A nanobody against ribosomal protein uS17

A methionine, its flexible hydrophobic side chain exposed on a strand, sat among the charged residues of this site on small ribosomal subunit protein uS17. The binder was a nanobody of 118 residues.

Target sequence: MNKNEKMVRSLMGTVVSNKMNDTVVVRVERRVKHPKYGKFIKRSTKIHAHDKGNEGQIGDIVTIRECRPISKTKSWTLVKINERAEKVE

Starting nanobody: ELQLVESGGGLVQAGGSLTVSCAASGRTISNFTLGWSRQAPGKERELVAVILLSGDTYYADTVKGRFTISRDNAKNTLYLQMNSLKPEDTAMYYCAAWDTLYNQKTYWGQGTQVTVSG

Predicted starting complex, target first:
Amino acid sequence: MNKNEKMVRSLMGTVVSNKMNDTVVVRVERRVKHPKYGKFIKRSTKIHAHDKGNEGQIGDIVTIRECRPISKTKSWTLVKINERAEKVE
Amino acid sequence: ELQLVESGGGLVQAGGSLTVSCAASGRTISNFTLGWSRQAPGKERELVAVILLSGDTYYADTVKGRFTISRDNAKNTLYLQMNSLKPEDTAMYYCAAWDTLYNQKTYWGQGTQVTVSG
């Protein structure tokens, strides 16, 4: 039995754009230790995640998971919408 | 353990304004993504406003321009200022915190009722 020793990373963030086909842009905030001062600082990055069918909406809280690269900029996929933003009906 | 308690809900006339608050205890709110969701009768709970660790904010289109989310880290409190209220805004309003940095847990308050008449 082959074990997959690679950890599959999951991140939680906020959808900030959904204008691209099958893609959401998710802002993920992290704490990093400041190399000079030693205290933690907050950093954010934007991650392009695969979102088949454009399920994510701006403002959604989502969980994304690392995957094999789908394209040059897309190596993450949307796995869960943790809290859905209210839509105009 | 983070605990969240909402307050400030009540009855308000259409066109009016109301501020709801969410007091946090057990942990500081400065390291959480924070937000407000609401659940109207017969509907699912849905997110109306989010404030990120950076201070950036995002709003559902249904409330954009009328609601303002803010936080005061020194008071460990999250706020939602609601202006130009409509009967459609009638709902139980819930404070939420998402631990996006560490354990990816979600914390919810008990909710505060906002009722908009007229």

All structures and effects described here were computed from models of the interface, and none was measured. Numbering runs sequentially along each chain and follows no antibody scheme.

In the starting model, the binder's CDR3 loop covered that methionine, Met12, and reached target Arg30 and Arg31. CDR2 lay against target Arg27 and Glu29, while the framework met target Glu83 and Glu86. Each candidate was made from the best design so far, the incumbent, and compared with it.

The candidate carrying L52V and D56L in CDR2 was predicted to keep about the affinity of the starting design, which remained the incumbent. Binder position 52 traded contact with target Thr14 and Arg27 for Glu29. Leu56 rested against target Arg27 but could not make the aspartate's salt bridge. A new hydrogen bond from binder Tyr58 to that arginine may have compensated.

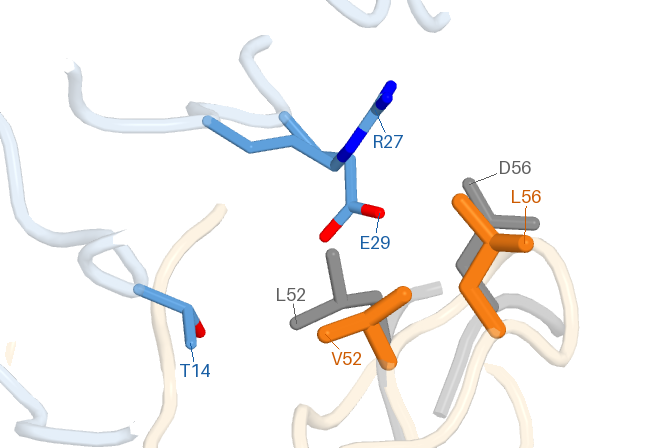
L52V and D56L are shown near target Thr14, Arg27 and Glu29, with old side chains gray, new ones orange and target residues blue. In every panel, a dashed line is a polar contact in that particular model; some don't hold up in repeat predictions, and the text doesn't count them.

Relative to the incumbent, L53R in CDR2 with W98K in CDR3 was expected to bind far worse. Binder Leu53 had touched target Glu29, and Trp98 had lain against target Met12, Ile61 and Glu83. The candidate could not be placed reliably. A charge in that largely hydrophobic patch was a plausible cause, though the two swaps were not separated.

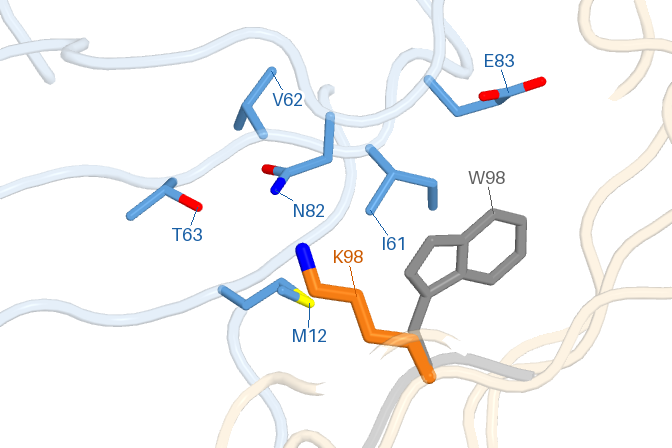
W98K is laid onto the earlier design's pose beside target Met12, Ile61 and Glu83.

W98A alone yielded a far looser binder in the prediction, again without a dependable arrangement of the complex. Alanine added no charge, so simply removing the large ring from target Met12 and Ile61 appeared enough to undermine the interface.

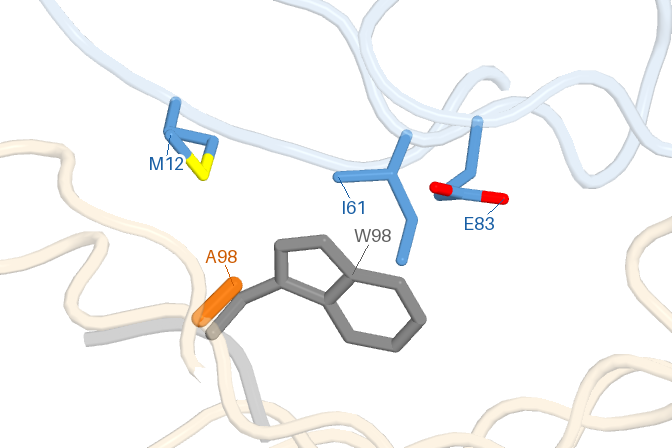
W98A is shown with target Met12, Ile61 and Glu83.

The computed effect of L52Y in CDR2 with T100I in CDR3 was strongly unfavorable. Binder Leu52 had rested on target Thr14 and Arg27, and Thr100 on target Met12. Both swaps added bulk, but the model was too uncertain to show where it went.

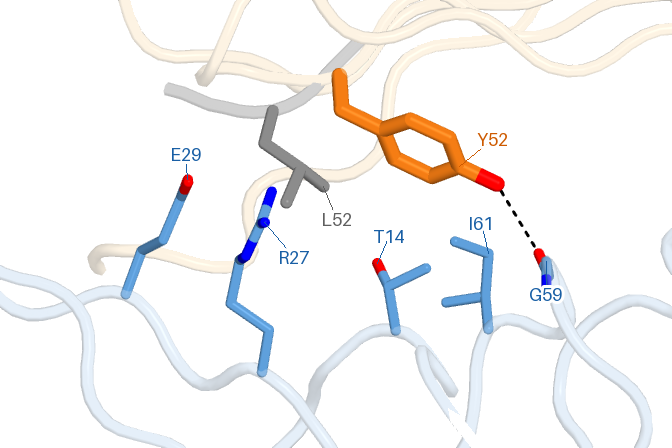
L52Y is shown among target Thr14, Arg27, Glu29, Gly59 and Ile61.

The variant with only L52Y was predicted to lose much of its affinity, so this swap could have accounted for the previous result. The tyrosine formed a hydrogen bond to target Thr14 but left Arg27. Binder Val50 also lost target Ile61, and binder Tyr58 shifted from target Val16 to Gly59. The ring probably crowded its neighbors out of position.

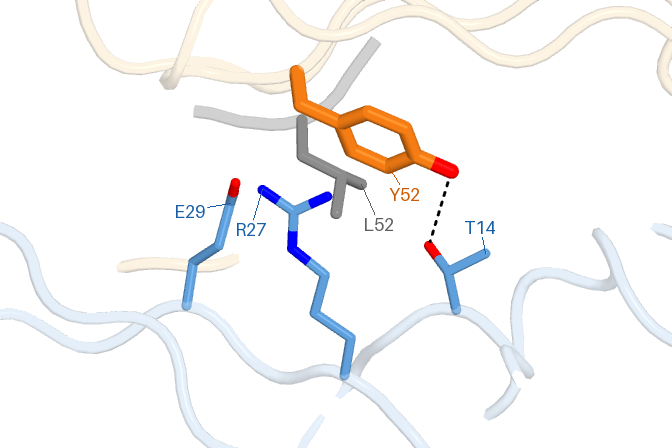
L52Y is shown with target Thr14, Arg27 and Glu29.

Compared with the incumbent, T100L was modelled as binding worse. Leucine kept the threonine's contact with target Met12 and added Glu29. Elsewhere, binder Tyr58 reached target Gly59, while framework Leu47 lost target Ile61. The larger side chain may have disturbed how the rest of the nanobody sat.

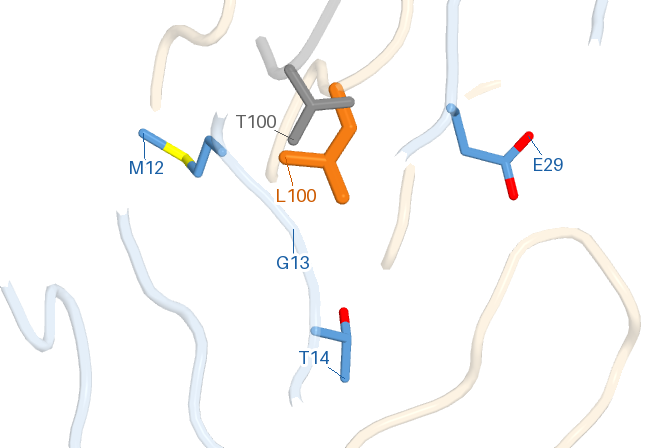
T100L is shown beside target Met12, Gly13, Thr14 and Glu29.

T100W and L101S, applied together in CDR3, gave a looser predicted binder. Tryptophan touched target Glu29 in place of Met12. Serine made no lasting contact where leucine had lain along target Arg30 and Arg31, and binder Tyr102 stopped leaning on Arg31 too. Arginine's hydrocarbon stem offers a packing surface that serine was probably too small to use, although either swap could have caused the loss.

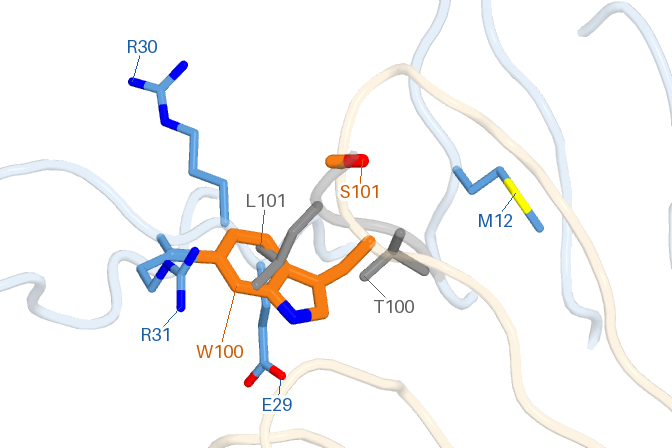
T100W and L101S are shown with target Met12, Glu29, Arg30 and Arg31.

For N31D in CDR1 with V50G in CDR2, the predicted effect was very unfavorable, and no trustworthy complex emerged. Binder Asn31 had only grazed target Lys42, whereas Val50 had sat against target Ile61. Glycine removed that hydrophobic side chain and may have loosened the backbone, but the aspartate could not be cleared of blame.

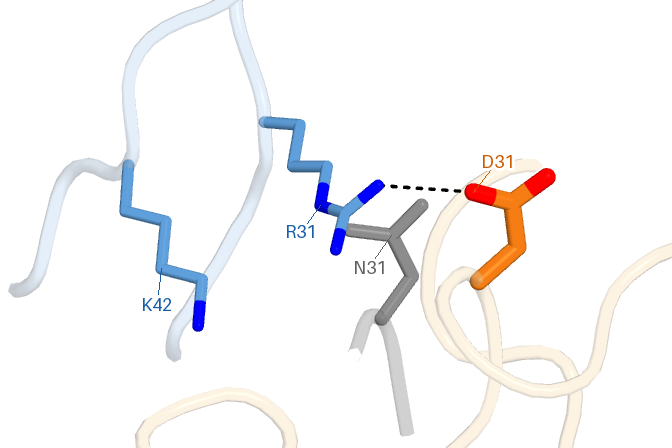
N31D is shown near target Arg31 and Lys42.

The L101R and Y102D variant was expected to suffer a large loss of affinity. Both original CDR3 residues had leaned on target Arg31, with the tyrosine also hydrogen bonding to it. The new contacts could not be modelled with confidence. Lost packing, or repulsion between the added arginine and the target's arginines, may have outweighed any attraction the aspartate offered.

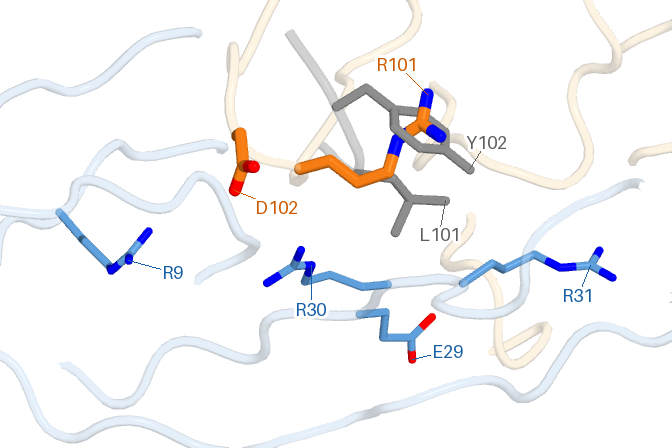
L101R and Y102D are shown with target Arg9, Glu29, Arg30 and Arg31.

Y58A in CDR2 was predicted to bind about as well as the incumbent and was not kept. Alanine gave up the tyrosine's contact with target Val16, while binder Leu47 and Val50 lost their packing against target Glu83 and Ile61, respectively. The contacts did not explain why this cost so little.

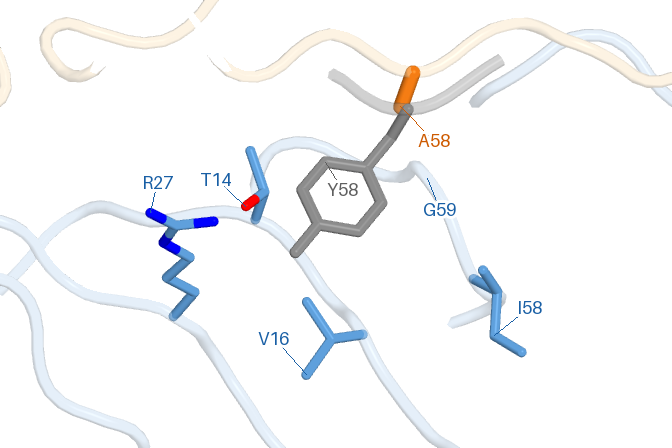
Y58A is shown near target Thr14, Val16, Arg27 and Gly59.

S30T with T33S, both in CDR1, produced a weaker binder in the model. Binder position 30 only brushed target Lys42 before and after. Position 33 lost faint contacts with target Thr14 and Ile61, and binder Leu101 came away from target Arg31. These small swaps may have acted indirectly, through the seating of the loops.

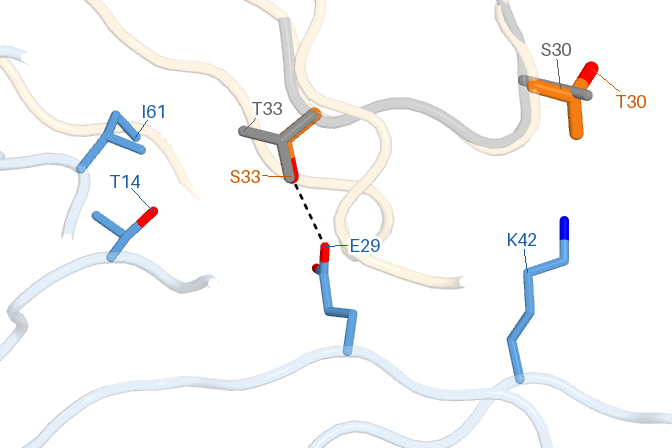
T33S and S30T are shown with target Thr14, Glu29, Lys42 and Ile61.

The computed effect of L53I in CDR2 with Q104L in CDR3 was favorable, and this candidate became the incumbent. Binder Ile53 retained the packing and backbone hydrogen bond with target Glu29 and also reached Lys42. Leu104 gave up glutamine's hydrogen bond to the backbone of target Ser10, and lay against both Ser10 and Met12. A hydrophobic neighbor plausibly suited the methionine, but neither swap could be credited alone.

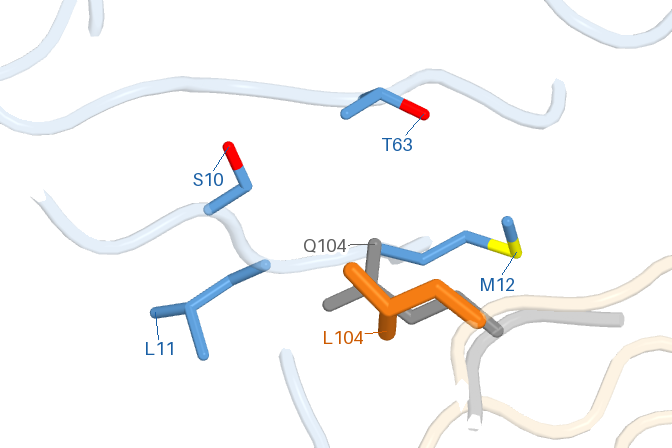
Q104L is shown beside target Ser10, Leu11, Met12 and Thr63.

The T100P variant of this new incumbent was predicted to lose affinity. Proline showed a backbone hydrogen bond with target Met12 but lacked the threonine's packing against it. Binder Ser30 and Ile53 gained contacts around target Arg31 without making up the difference. Proline's rigid ring, with no hydroxyl, may have fitted this part of CDR3 poorly.

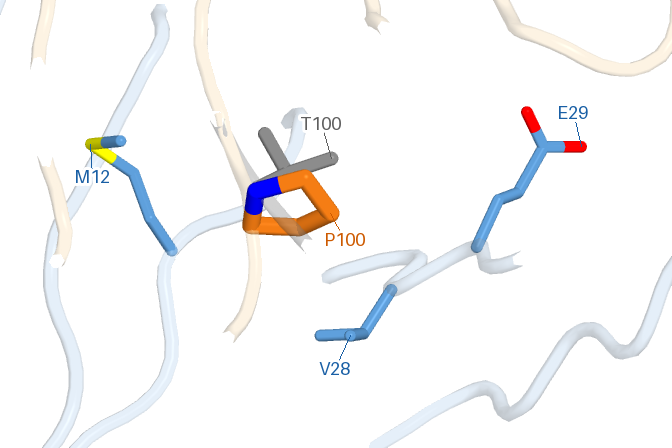
T100P is shown with target Met12, Val28 and Glu29.

Relative to the incumbent, L101Y was expected to bind better, and it was carried forward. Tyrosine kept the contact with target Arg30, added packing against Arg9 and Leu11, and made a hydrogen bond involving the backbone with Arg9. It left target Arg31, which binder Ser30 and Ile53 now engaged. Those two had gained the same contacts in the weaker proline candidate, so the ring's reach toward Arg9 and Leu11 was the likelier source of the gain.

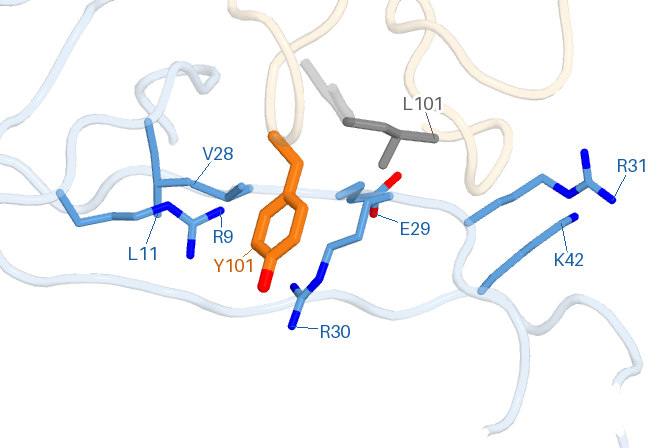
L101Y is shown among target Arg9, Leu11, Arg30 and Arg31.

L104G, applied to this binder, yielded far looser predicted binding. Leucine had covered target Ser10, Leu11 and Met12, whereas glycine scarcely reached Met12. Binder Thr100 also lost the backbone hydrogen bond it made with Met12 in the incumbent, and Tyr101 lost its packing against target Arg9. Leu104 thus seemed both to cover the strand and to brace CDR3.

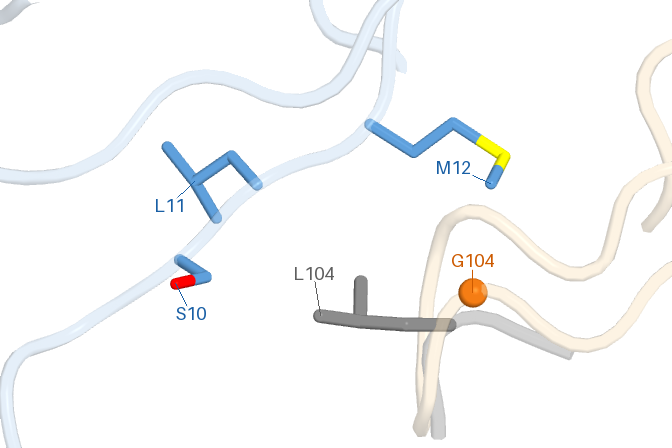
L104G is shown with target Ser10, Leu11 and Met12.

The modelled effect of W98F was roughly neutral, and the incumbent stayed. Phenylalanine held on to target Met12 and Ile61 while dropping Glu83. Set beside the alanine and lysine candidates, this suggested that the position mainly needed a large hydrophobic ring over the two nonpolar residues.

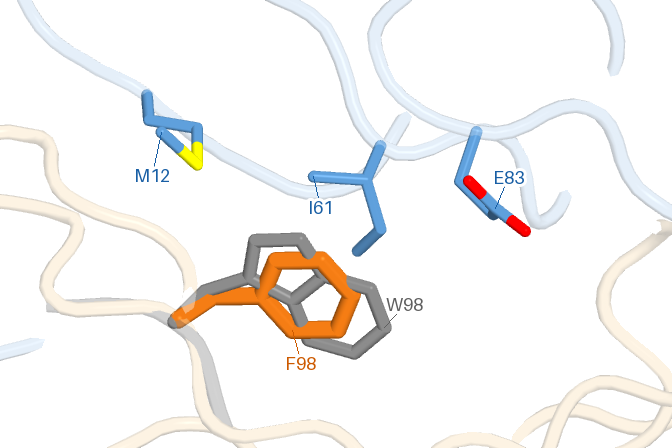
W98F is shown with target Met12, Ile61 and Glu83.

The best design overall carried L53I, L101Y and Q104L. It was predicted to bind better than the start, and its interface was modelled with confidence.

Final nanobody: ELQLVESGGGLVQAGGSLTVSCAASGRTISNFTLGWSRQAPGKERELVAVILISGDTYYADTVKGRFTISRDNAKNTLYLQMNSLKPEDTAMYYCAAWDTYYNLKTYWGQGTQVTVSG

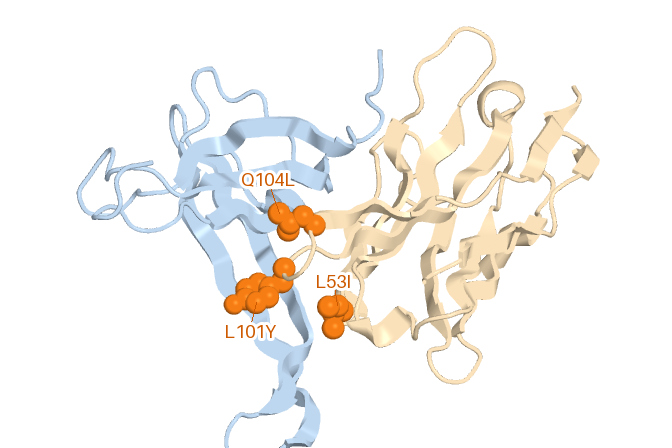
The whole final complex is shown with the target pale blue, the binder pale orange and the side chains from L53I, L101Y and Q104L as orange spheres.

The predictions favored a binder that surrounded target Met12 with well-fitted, mostly hydrophobic side chains. In CDR3 that meant tryptophan or phenylalanine at 98 over target Met12 and Ile61, leucine at 104 along Ser10 to Met12, and tyrosine at 101 spanning Arg9, Leu11 and Arg30. Threonine remained the best residue tried at binder position 100. In CDR2, the favored design had modest aliphatic side chains at 50, 52 and 53, with Ile53 tested only alongside Leu104, while positions 56 and 58 appeared more tolerant. Framework salt bridges from Arg45 to target Glu83 and from Arg38 to target Glu86 were present in both the first and final models but went untested.

The predictions argued against stripping the side chain from binder position 98 or 104, putting tyrosine at 52, or placing leucine or proline at 100. Every candidate that introduced charged residues also fared far worse, though always with two swaps at once. Despite the many charges on this target, the predicted gains came with closer nonpolar and aromatic coverage of its strands.